# Tuning an antibody against a Methylobacterium type III secretion protein

The target, a Methylobacterium type III secretion protein or possibly one domain of it: MPARTSGAGVAYSDGSTIGEALRALLGPEAGLDADGRVRLDFRGDVTLVLECPAGAEVAFLHAAVLRSDAAEHLRSALSWNLFGLPLPGAWLAFDAPERTILLCRTVPRRCDGGQLDTILAEHLGAVATLRERFAAASGEPEAAQPFASESYTFRL

The starting antibody Fv: VH: QVQLKQSGAELVRPGASVKLSCKASGYTSTSHMMNWLKKRPGQGLEWIARIKFSIEFVYYNENFKDKATLTAEKSSSNVYMQLSSLTSEDSAVYFCARSIEDPENPGNFYLDVWGTGTTVTVSS VL: DIVMTQSQKFMSTSGGDRVSITCKTSQNVDDAVAWFQQKPGQSPKLLIYSASKRHTGVSDRFTGSGSGTEFIFTISYAQSEDLADYFCHQSKTLPNTFGAGTKLELK

The predicted pose of the binder on its target:
């Protein structure tokens, strides 16, 4: 049987195509690490984290919007979850160990590079919108500090 | 008629910054990546960085991560590279070049179209 | 960084002959090698990608072969318009790297 050496592995054997989608989108160095995670750093201190936990039916995408545990900010986040978010199907969550408000969404485990491109672009736009909202509401333009951490609130 | 048009030659002082541009024309660039490369006399080409146009995701060569910053403007199909804290070592011809995927080998990219180059001269 | 070595800096042709240029890599790069032609005052032009595939519009006189760590670029019937610099490039591993080039000159 000829070796299928053309790929860094076979995403369909684990039921996920996110690794293939990342490589199609960003080139051959892109991929999930051994824990099923990838951190993508963008300008403006925005980091998107994509997690594809073993055994989960979906993957998760999250990004820091604001480093804060202020009650006012948490109330705004909860209020906006109720119909006020710029991205349908996403939610704001609080990462208590990092004291950080995250924008989160689910990602299909089976997606192609074009679908992933759209998902990432939508999340980036929503993060920008929410950062502006927090800055306008507080009068303090401290943008969220992107934060890669081992202590995810999504312990999935 | 795919073309990459680069901005004109630059003469700059040490310690200054310069912003080079690369404008794509003759195709839709939604799925492509744009690269910047450096060529000094008597030396081979060096890859600086590449940007995924649609989301502005950038991979940097570690040797250039404190020197170069790539950005994109989707409405005009422009990619920019800012070079900071210029020294004589930054005097070179800088090329942009697009990466396209080999459809028969997903994940394999190659530089199919190159800009005409922008000469940067850092005067001492 | 993966080092791309073209052992000959210069090659001569009297026209009509076969010219072969070798590119050795310091690590396995599978088939992720491309070959470029650059004439004085011009931008590089892609000739071969994925080790052996000819880019659109490139003459069939240009061929490429190899995989892993050794790659060969061949001009089957050298012509005067082929006088140029030729260099290899790997795109398997970041940072992507280039050979120093081989200049093809008239004998």
């Amino acid at each position: 049987m000829p070796a299928r050496t053309s790929g860094a592995g076979v995403a369909y054997s684990d039921g996920s195509t996110i690794g293939e989608a990342l490589r199609a989108l960003l080139g051959p160095e892109a991929g999930l690490d051994a824990d099923g995670r990838v951190r993508l750093d963008f300008r403006g201190d925005v980091t998107l984290v994509l997690e594809c936990p073993a055994g989960a039916e979906v993957a998760f995408l999250h990004a820091a919007v604001l480093r804060s545990d202020a009650a006012e900010h948490l109330r705004s986040a909860l209020s906006w979850n109720l119909f006020g978010l710029p991205l349908p199907g996403a939610w704001l969550a609080f990462d208590a160990p990092e004291r950080t408000i995250l924008l989160c969404r689910t990602v299909p485990r089976r997606c192609d590079g074009g679908q992933l491109d759209t998902i990432l672009a939508e999340h980036l736009g929503a993060v920008a919108t929410l950062r502006e909202r927090f800055a306008a509401a507080s009068g303090e333009p401290e943008a969220a500090q992107p934060f890669a951490s081992e202590s995810y609130t999504f312990r999935l | 008629q795919v073309q990459l048009k680069q901005s004109g030659a630059e003469l700059v002082r040490p310690g200054a910054s310069v912003k080079l541009s690369c404008k794509a024309s003759g195709y839709t660039s939604t799925s492509h990546m744009m690269n910047w490369l450096k060529k000094r006399p008597g030396q081979g080409l060096e890859w600086i960085a590449r940007i995924k146009f649609s989301i502005e995701f950038v991979y940097y060569n570690e040797n250039f991560k404190d020197k170069a910053t790539l950005t994109a403007e989707k409405s005009s199909s422009n990619v920019y590279m800012q070079l900071s804290s210029l020294t004589s070592e930054d005097s070179a011809v800088y090329f942009c070049a697009r990466s396209i995927e080999d459809p028969e080998n997903p994940g394999n990219f190659y530089l199919d179209v190159w800009g005409t180059g922008t000469t940067v001269t850092v005067s001492s | 960084d993966i080092v791309m070595t073209q052992s000959q800096k210069f090659m001569s042709t009297s026209g009509g002959d076969r010219v072969s240029i070798t590119c050795k890599t310091s690590q396995n790069v599978d088939d992720a090698v491309a070959w470029f032609q650059q004439k004085p005052g011009q931008s590089p032009k892609l000739l071969i990608y994925s080790a052996s595939k000819r880019h659109t519009g490139v003459s069939d006189r240009f061929t490429g072969s190899g995989s892993g760590t050794e790659f060969i670029f061949t001009i089957s019937y050298a012509q005067s318009e082929d006088l140029a610099d030729y260099f290899c490039h790997q795109s398997k591993t970041l940072p992507n790297t280039f050979g120093a080039g081989t200049k093809l000159e008239l004998k």

Binder residues carry VH or VL and are numbered sequentially along each chain; all others belong to the target. Every structure and outcome here was computed, and real binding may differ.

The site comprised a helix ending in R23, A24, L25 and L26, the loop from G27 to A30, a strand bearing L40, D41 and F42 with R43 just beyond, and a helical face presenting D117, L120, A121 and L124. Each candidate was built on the best design so far and compared with it.

## 1. VH F57V and VL L94I

VH F57, in CDR-H2, rested on L26, L40 and F42. VL L94, in CDR-L3, lay against E29 and hydrogen-bonded to it through its backbone.

Predicted affinity was far lower, and both changes were dropped. No reliable complex emerged. Valine may be too short to span three hydrophobic residues, though the isoleucine could share the blame.

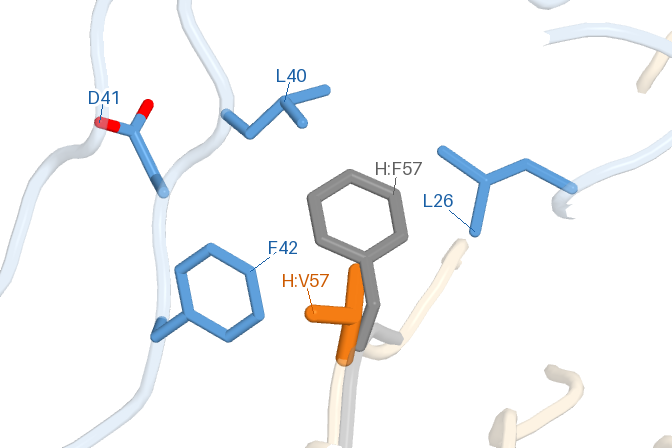
VH F57V on the earlier design's pose near L26, L40 and F42, with the old side chain gray, the new orange and target residues blue. Throughout, dashed lines are the polar contacts of just the one model drawn; the discussion ignores those that don't recur across predictions.

## 2. VH G107V and VH F109W

In CDR-H3, VH G107 grazed R23, G27 and P28, while VH F109 packed against A24, G27 and P28.

The pair lowered predicted affinity and was set aside. Both new residues reached only P28, the valine faintly. VH R50 gained a salt bridge to E29 and VH Y59 replaced it in bonding to the L26 backbone, but VL L94 lost its hydrogen bond. The added bulk perhaps fitted this turn less closely.

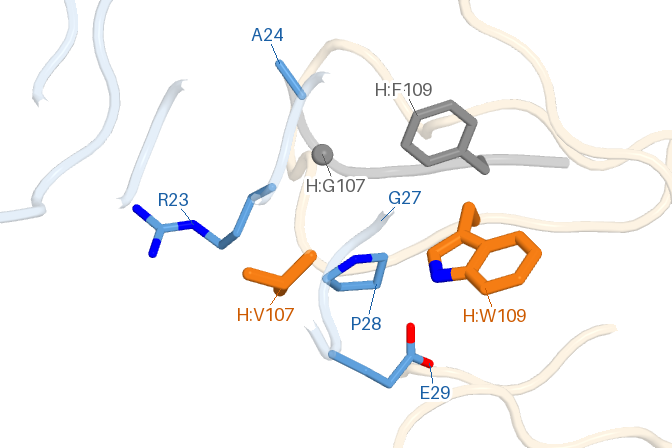
VH F109W and VH G107V beside A24, G27 and P28.

## 3. VH G107Y and VL P95T

This candidate put a large ring at the lightly touching VH G107 and replaced VL P95, which had no steady target contact.

Predicted affinity fell sharply, so neither stayed. The placement was too uncertain to interpret: tyrosine might have crowded the target, or losing proline might have loosened CDR-L3.

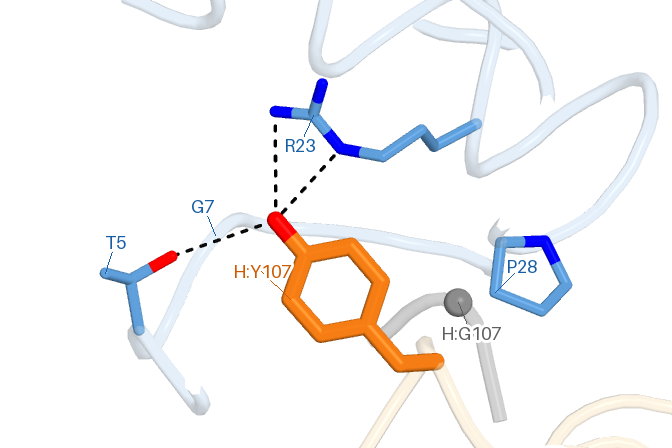
VH G107Y with T5, G7, R23 and P28.

## 4. VH F57A and VH G107S

Alanine replaced the VH F57 ring that covered L26, L40 and F42, and serine replaced VH G107 near P28.

With far lower predicted affinity and no dependable pose, the candidate was discarded. A methyl group would leave that hydrophobic patch largely uncovered, although the serine's effect could not be separated.

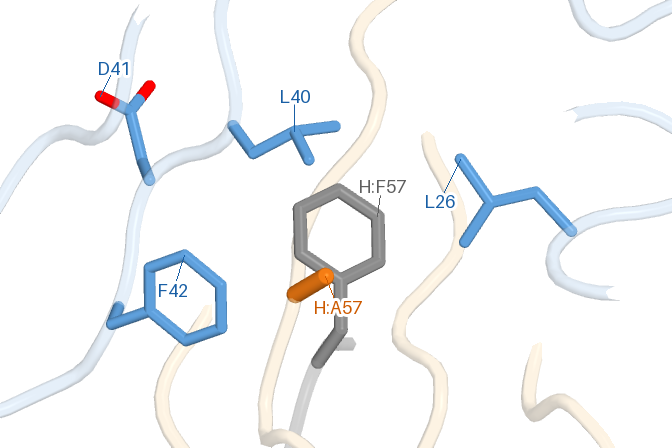
VH F57A facing L26, L40 and F42.

## 5. VH M33W

VH M33, in CDR-H1, packed against L26.

Tryptophan raised predicted affinity, making this the best design so far. It still met L26, probably giving the leucine a broader, more rigid surface. VH T30 now reached D117, and VH Y59 touched E29 and took over the L26 backbone bond from VH R50. VH K52 lost its packing on L26, and VL L94 its bond to E29.

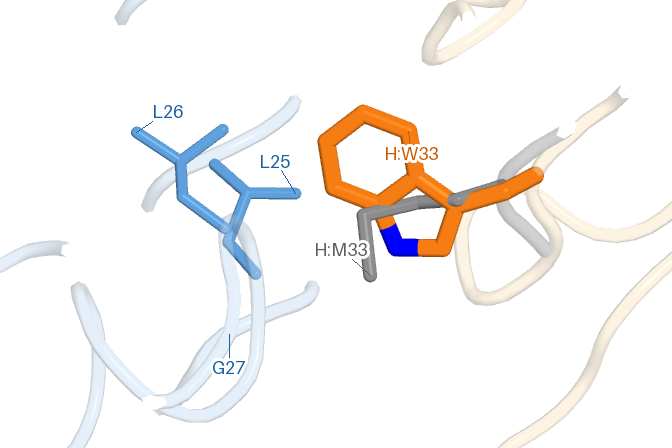
VH M33W beside L25, L26 and G27.

## 6. VH Y59F and VH G107N

VH Y59, in CDR-H2, bonded to the L26 backbone and leaned on E29. VH G107 just brushed P28.

The result was much lower predicted affinity, and the pair was abandoned. No trustworthy pose was found. Phenylalanine lacks the hydroxyl for that bond, a plausible cost, but asparagine may also have mattered.

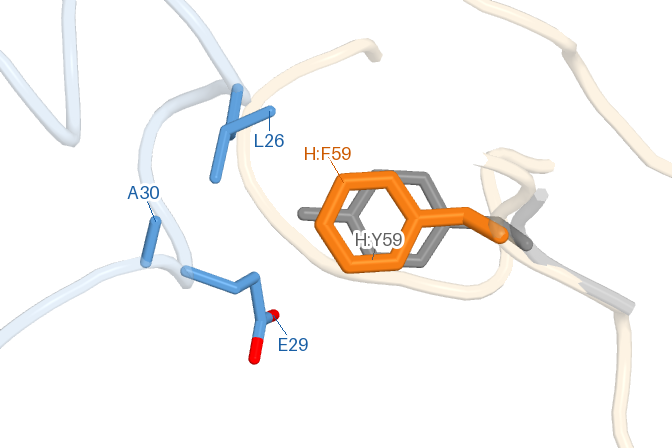
VH Y59F near L26, E29 and A30.

## 7. VH V58L

VH V58 sat between two contacting aromatic residues in CDR-H2 without steadily touching the target itself.

Predicted affinity was lower, and valine was retained. Leucine did reach R43, so the contacts did not explain the loss. An extra contact is not automatically a gain.

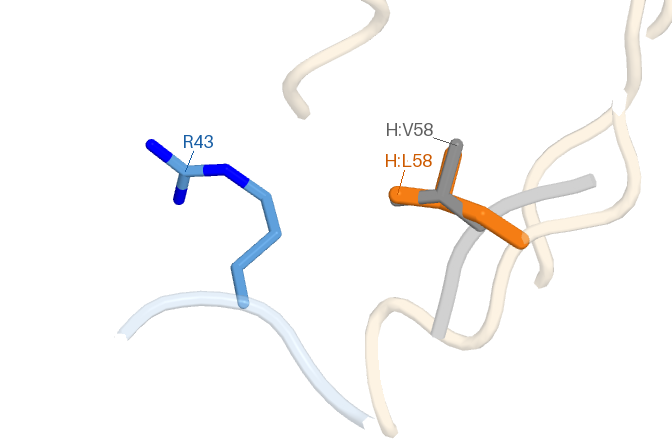
VH V58L next to R43.

## 8. VH W33F and VL H55Y

VH W33 lay against L26, whereas VL H55, in CDR-L2, had no steady contact.

These changes reduced predicted affinity and were not kept. Phenylalanine still met L26, and VL Y55 stayed clear. VH R50 regained its L26 bond, but the contacts of VH T30 with D117 and VH Y59 with E29 disappeared. The smaller ring may have supported its neighbours less well.

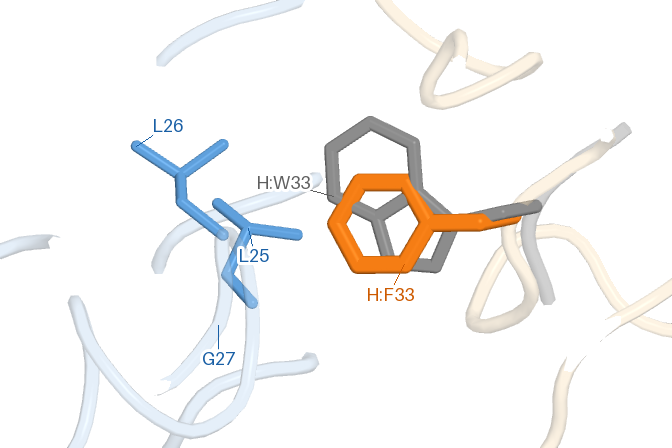
VH W33F beside L25, L26 and G27.

## 9. VH R50G and VH Y59H

In CDR-H2, VH R50 formed a salt bridge with E29. VH Y59 touched that same glutamate and bonded to the L26 backbone.

Predicted affinity dropped steeply, and both originals remained. The model could not settle on a complex. Removing the positive charge and shortening the hydrogen-bonding neighbour may have undermined two polar anchors together.

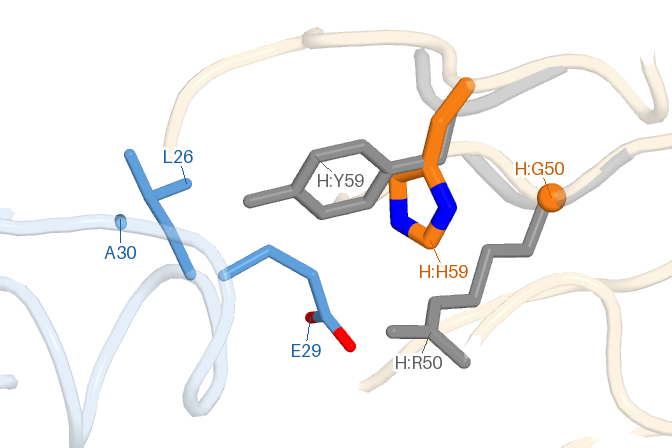
VH Y59H and VH R50G on the earlier design's pose, near L26, E29 and A30.

## 10. VH F57L and VH G107F

Here leucine replaced VH F57 over L26, L40 and F42, and phenylalanine replaced VH G107 at the edge of P28.

Far lower predicted affinity ruled the pair out, and no credible pose emerged. Leucine is hydrophobic but lacks a flat face, which this patch may need. Crowding by VH F107 was another possibility.

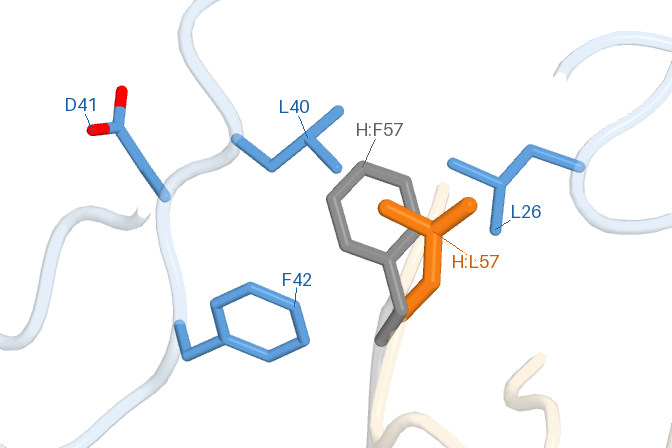
VH F57L on the earlier design's pose, facing L26, L40 and F42.

## 11. VH S54G and VH E101D

VH S54, in CDR-H2, hydrogen-bonded to D117. VH E101, in CDR-H3, made no lasting contact.

This candidate was rejected with much lower predicted affinity and an uncertain placement. Glycine removes the hydroxyl that suited the D117 carboxylate, though the shorter acid could also have disturbed CDR-H3.

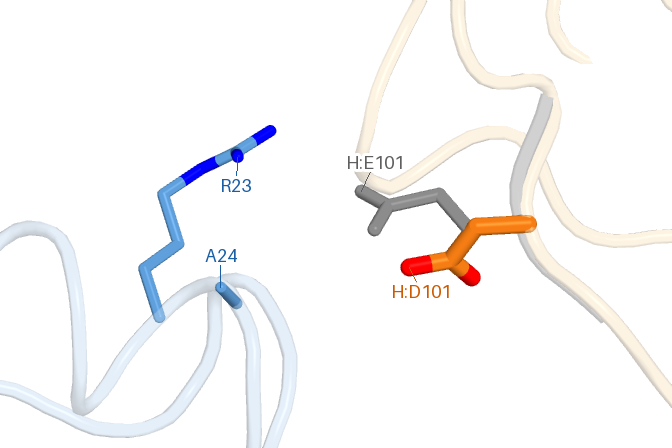
VH E101D on the earlier design's pose, with R23 and A24.

## 12. VL A32Y and VL L94N

VL A32, in CDR-L1, had no steady contact, and VL L94 packed against E29.

Predicted affinity was higher, and this became the best design so far. VL Y32 packed on P28, while VL N94 bonded to E29 through both backbone and side chain. VL K92 also reached P28, and VH F109 reached L25. VH K52 lost its L25 backbone bond, VH T30 left D117, and VH Y59 left E29. Aromatic rings suit proline and amides suit glutamate, so either change could have helped.

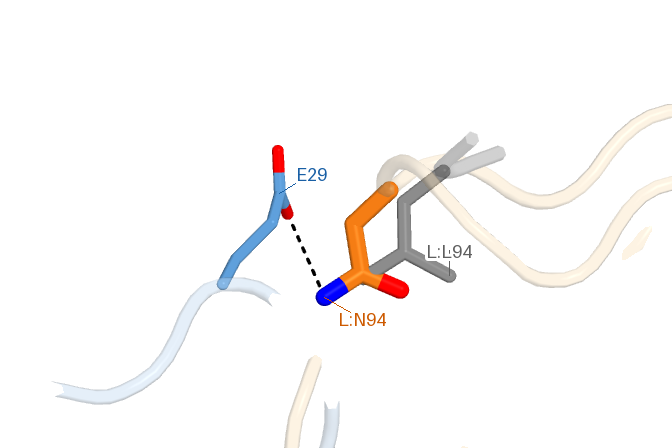
VL L94N beside E29.

## 13. VL N94S and VL N96Q

VL N94 held E29 through backbone and side chain. Nearby VL N96 had no steady target contact.

Predicted affinity was essentially unchanged, so the asparagines stayed. Serine kept only the backbone bond, VL Q96 remained clear, and VH R50 bonded to the L26 backbone. The asparagine's side-chain bond therefore seemed dispensable.

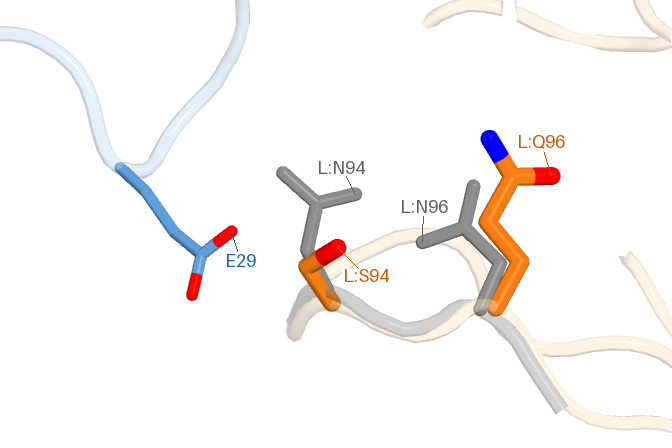
VL N94S and VL N96Q near E29.

## 14. VH G107A

VH G107 skimmed R23, A24, G27 and P28.

Alanine left predicted affinity about level and was not adopted. It packed against R23 and P28. VH W33 and VH R50 gained backbone bonds to L25 and L26 respectively, and VH F109 shifted from L25 to L26. A methyl group apparently fitted; the larger residues tried here had always come with a second change.

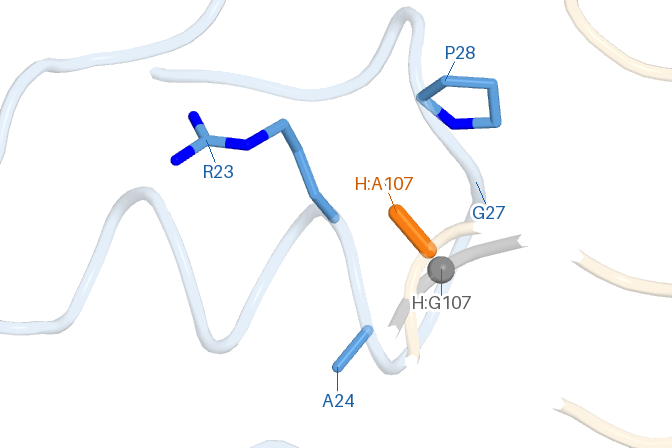
VH G107A among R23, A24, G27 and P28.

## 15. VH K52L

By now VH K52, in CDR-H2, only grazed L25 and D117.

Predicted affinity hardly moved, and lysine remained. Leucine packed on L25, while VH W33 and VH R50 again bonded to the target backbone. Lysine's charge apparently contributed little, or the new contacts offset its loss.

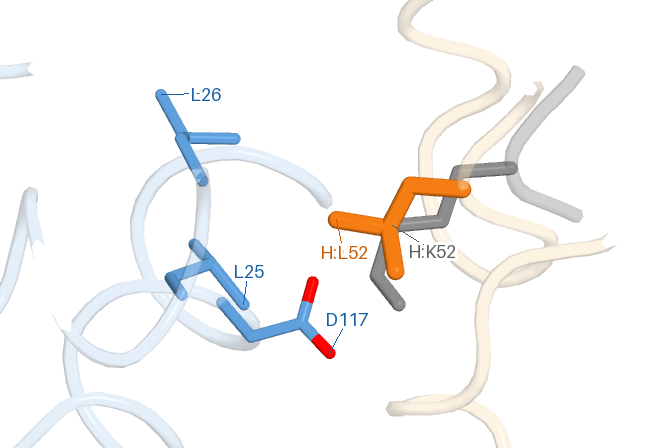
VH K52L near L25, L26 and D117.

## 16. VH D112G and VL S91T

VH D112, in CDR-H3, had no steady contact, and VL S91, in CDR-L3, scarcely touched P28.

Together they gave higher predicted affinity and became the best design so far. VH G112 stayed clear, VL T91 still only brushed P28, and VL K92 lost its packing there. The contacts did not account for the gain; an indirect effect on loop shape was possible.

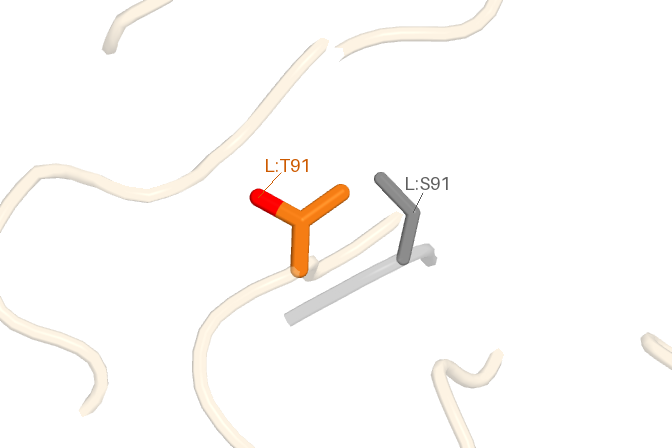
VL S91T, with no target residue close enough to be drawn.

## 17. VH W33Y and VH F57Y

VH W33 packed on L26, and VH F57 on L26, L40 and F42.

Predicted affinity was lower, and neither tyrosine was kept. VH Y57 preserved all three contacts, but VH Y33 exchanged L26 packing for a bond to the L25 backbone. VH Y59 left L26 to bond with E29, while VH R50 bonded to the L26 backbone. Thinner coverage of L26 was a likely cost, as was placing a hydroxyl near the hydrophobic patch.

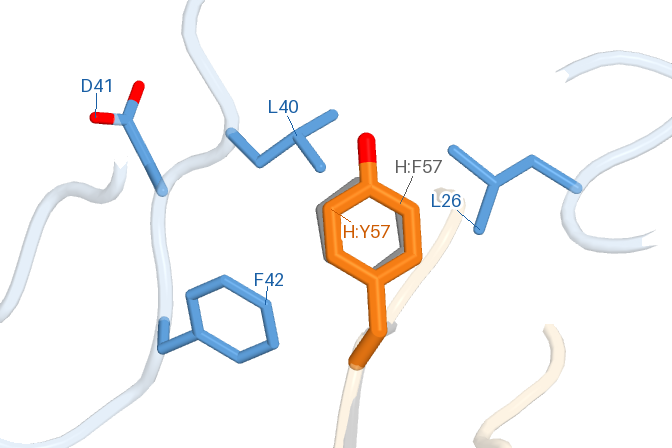
VH F57Y against L26, L40 and F42.

## What this target wants

Candidate 16 was the best overall, carrying VH M33W, VH D112G, VL A32Y, VL S91T and VL L94N. Its predicted affinity was far higher than the start's, and its interface was confidently modelled.

The final sequence: VH: QVQLKQSGAELVRPGASVKLSCKASGYTSTSHWMNWLKKRPGQGLEWIARIKFSIEFVYYNENFKDKATLTAEKSSSNVYMQLSSLTSEDSAVYFCARSIEDPENPGNFYLGVWGTGTTVTVSS VL: DIVMTQSQKFMSTSGGDRVSITCKTSQNVDDYVAWFQQKPGQSPKLLIYSASKRHTGVSDRFTGSGSGTEFIFTISYAQSEDLADYFCHQTKTNPNTFGAGTKLELK

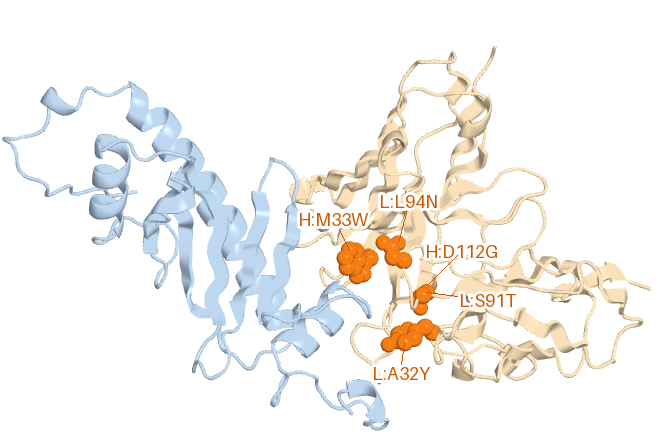
The final complex, with the target pale blue, the binder pale orange and side chains that differ from the start as orange spheres.

The predictions favored broad hydrophobic coverage, with VH W33, VH F57 and VH Y59 surrounding L26, and VH F57 extending over L40 and F42. Tryptophan at VH 33 was the only gain traced to a single change. VH I55, never varied, covered F42, L120, A121 and L124. At the edges, VL Y32 laid its ring on P28, VH P106 met A24, and framework VH T71 met R43.

They also favored keeping polar anchors: the VH S54 hydroxyl for D117, the VH Y59 hydroxyl for the L26 backbone, and the backbone of VL 94 for E29, with either asparagine or serine there.

The predictions argued against leucine at VH 58. More tentatively, because these changes came in pairs, they disfavored non-aromatic residues at VH 57, smaller rings at VH 33, anything larger than alanine at VH 107, tryptophan at VH 109, and stripping the polar groups from VH R50, VH S54 or VH Y59.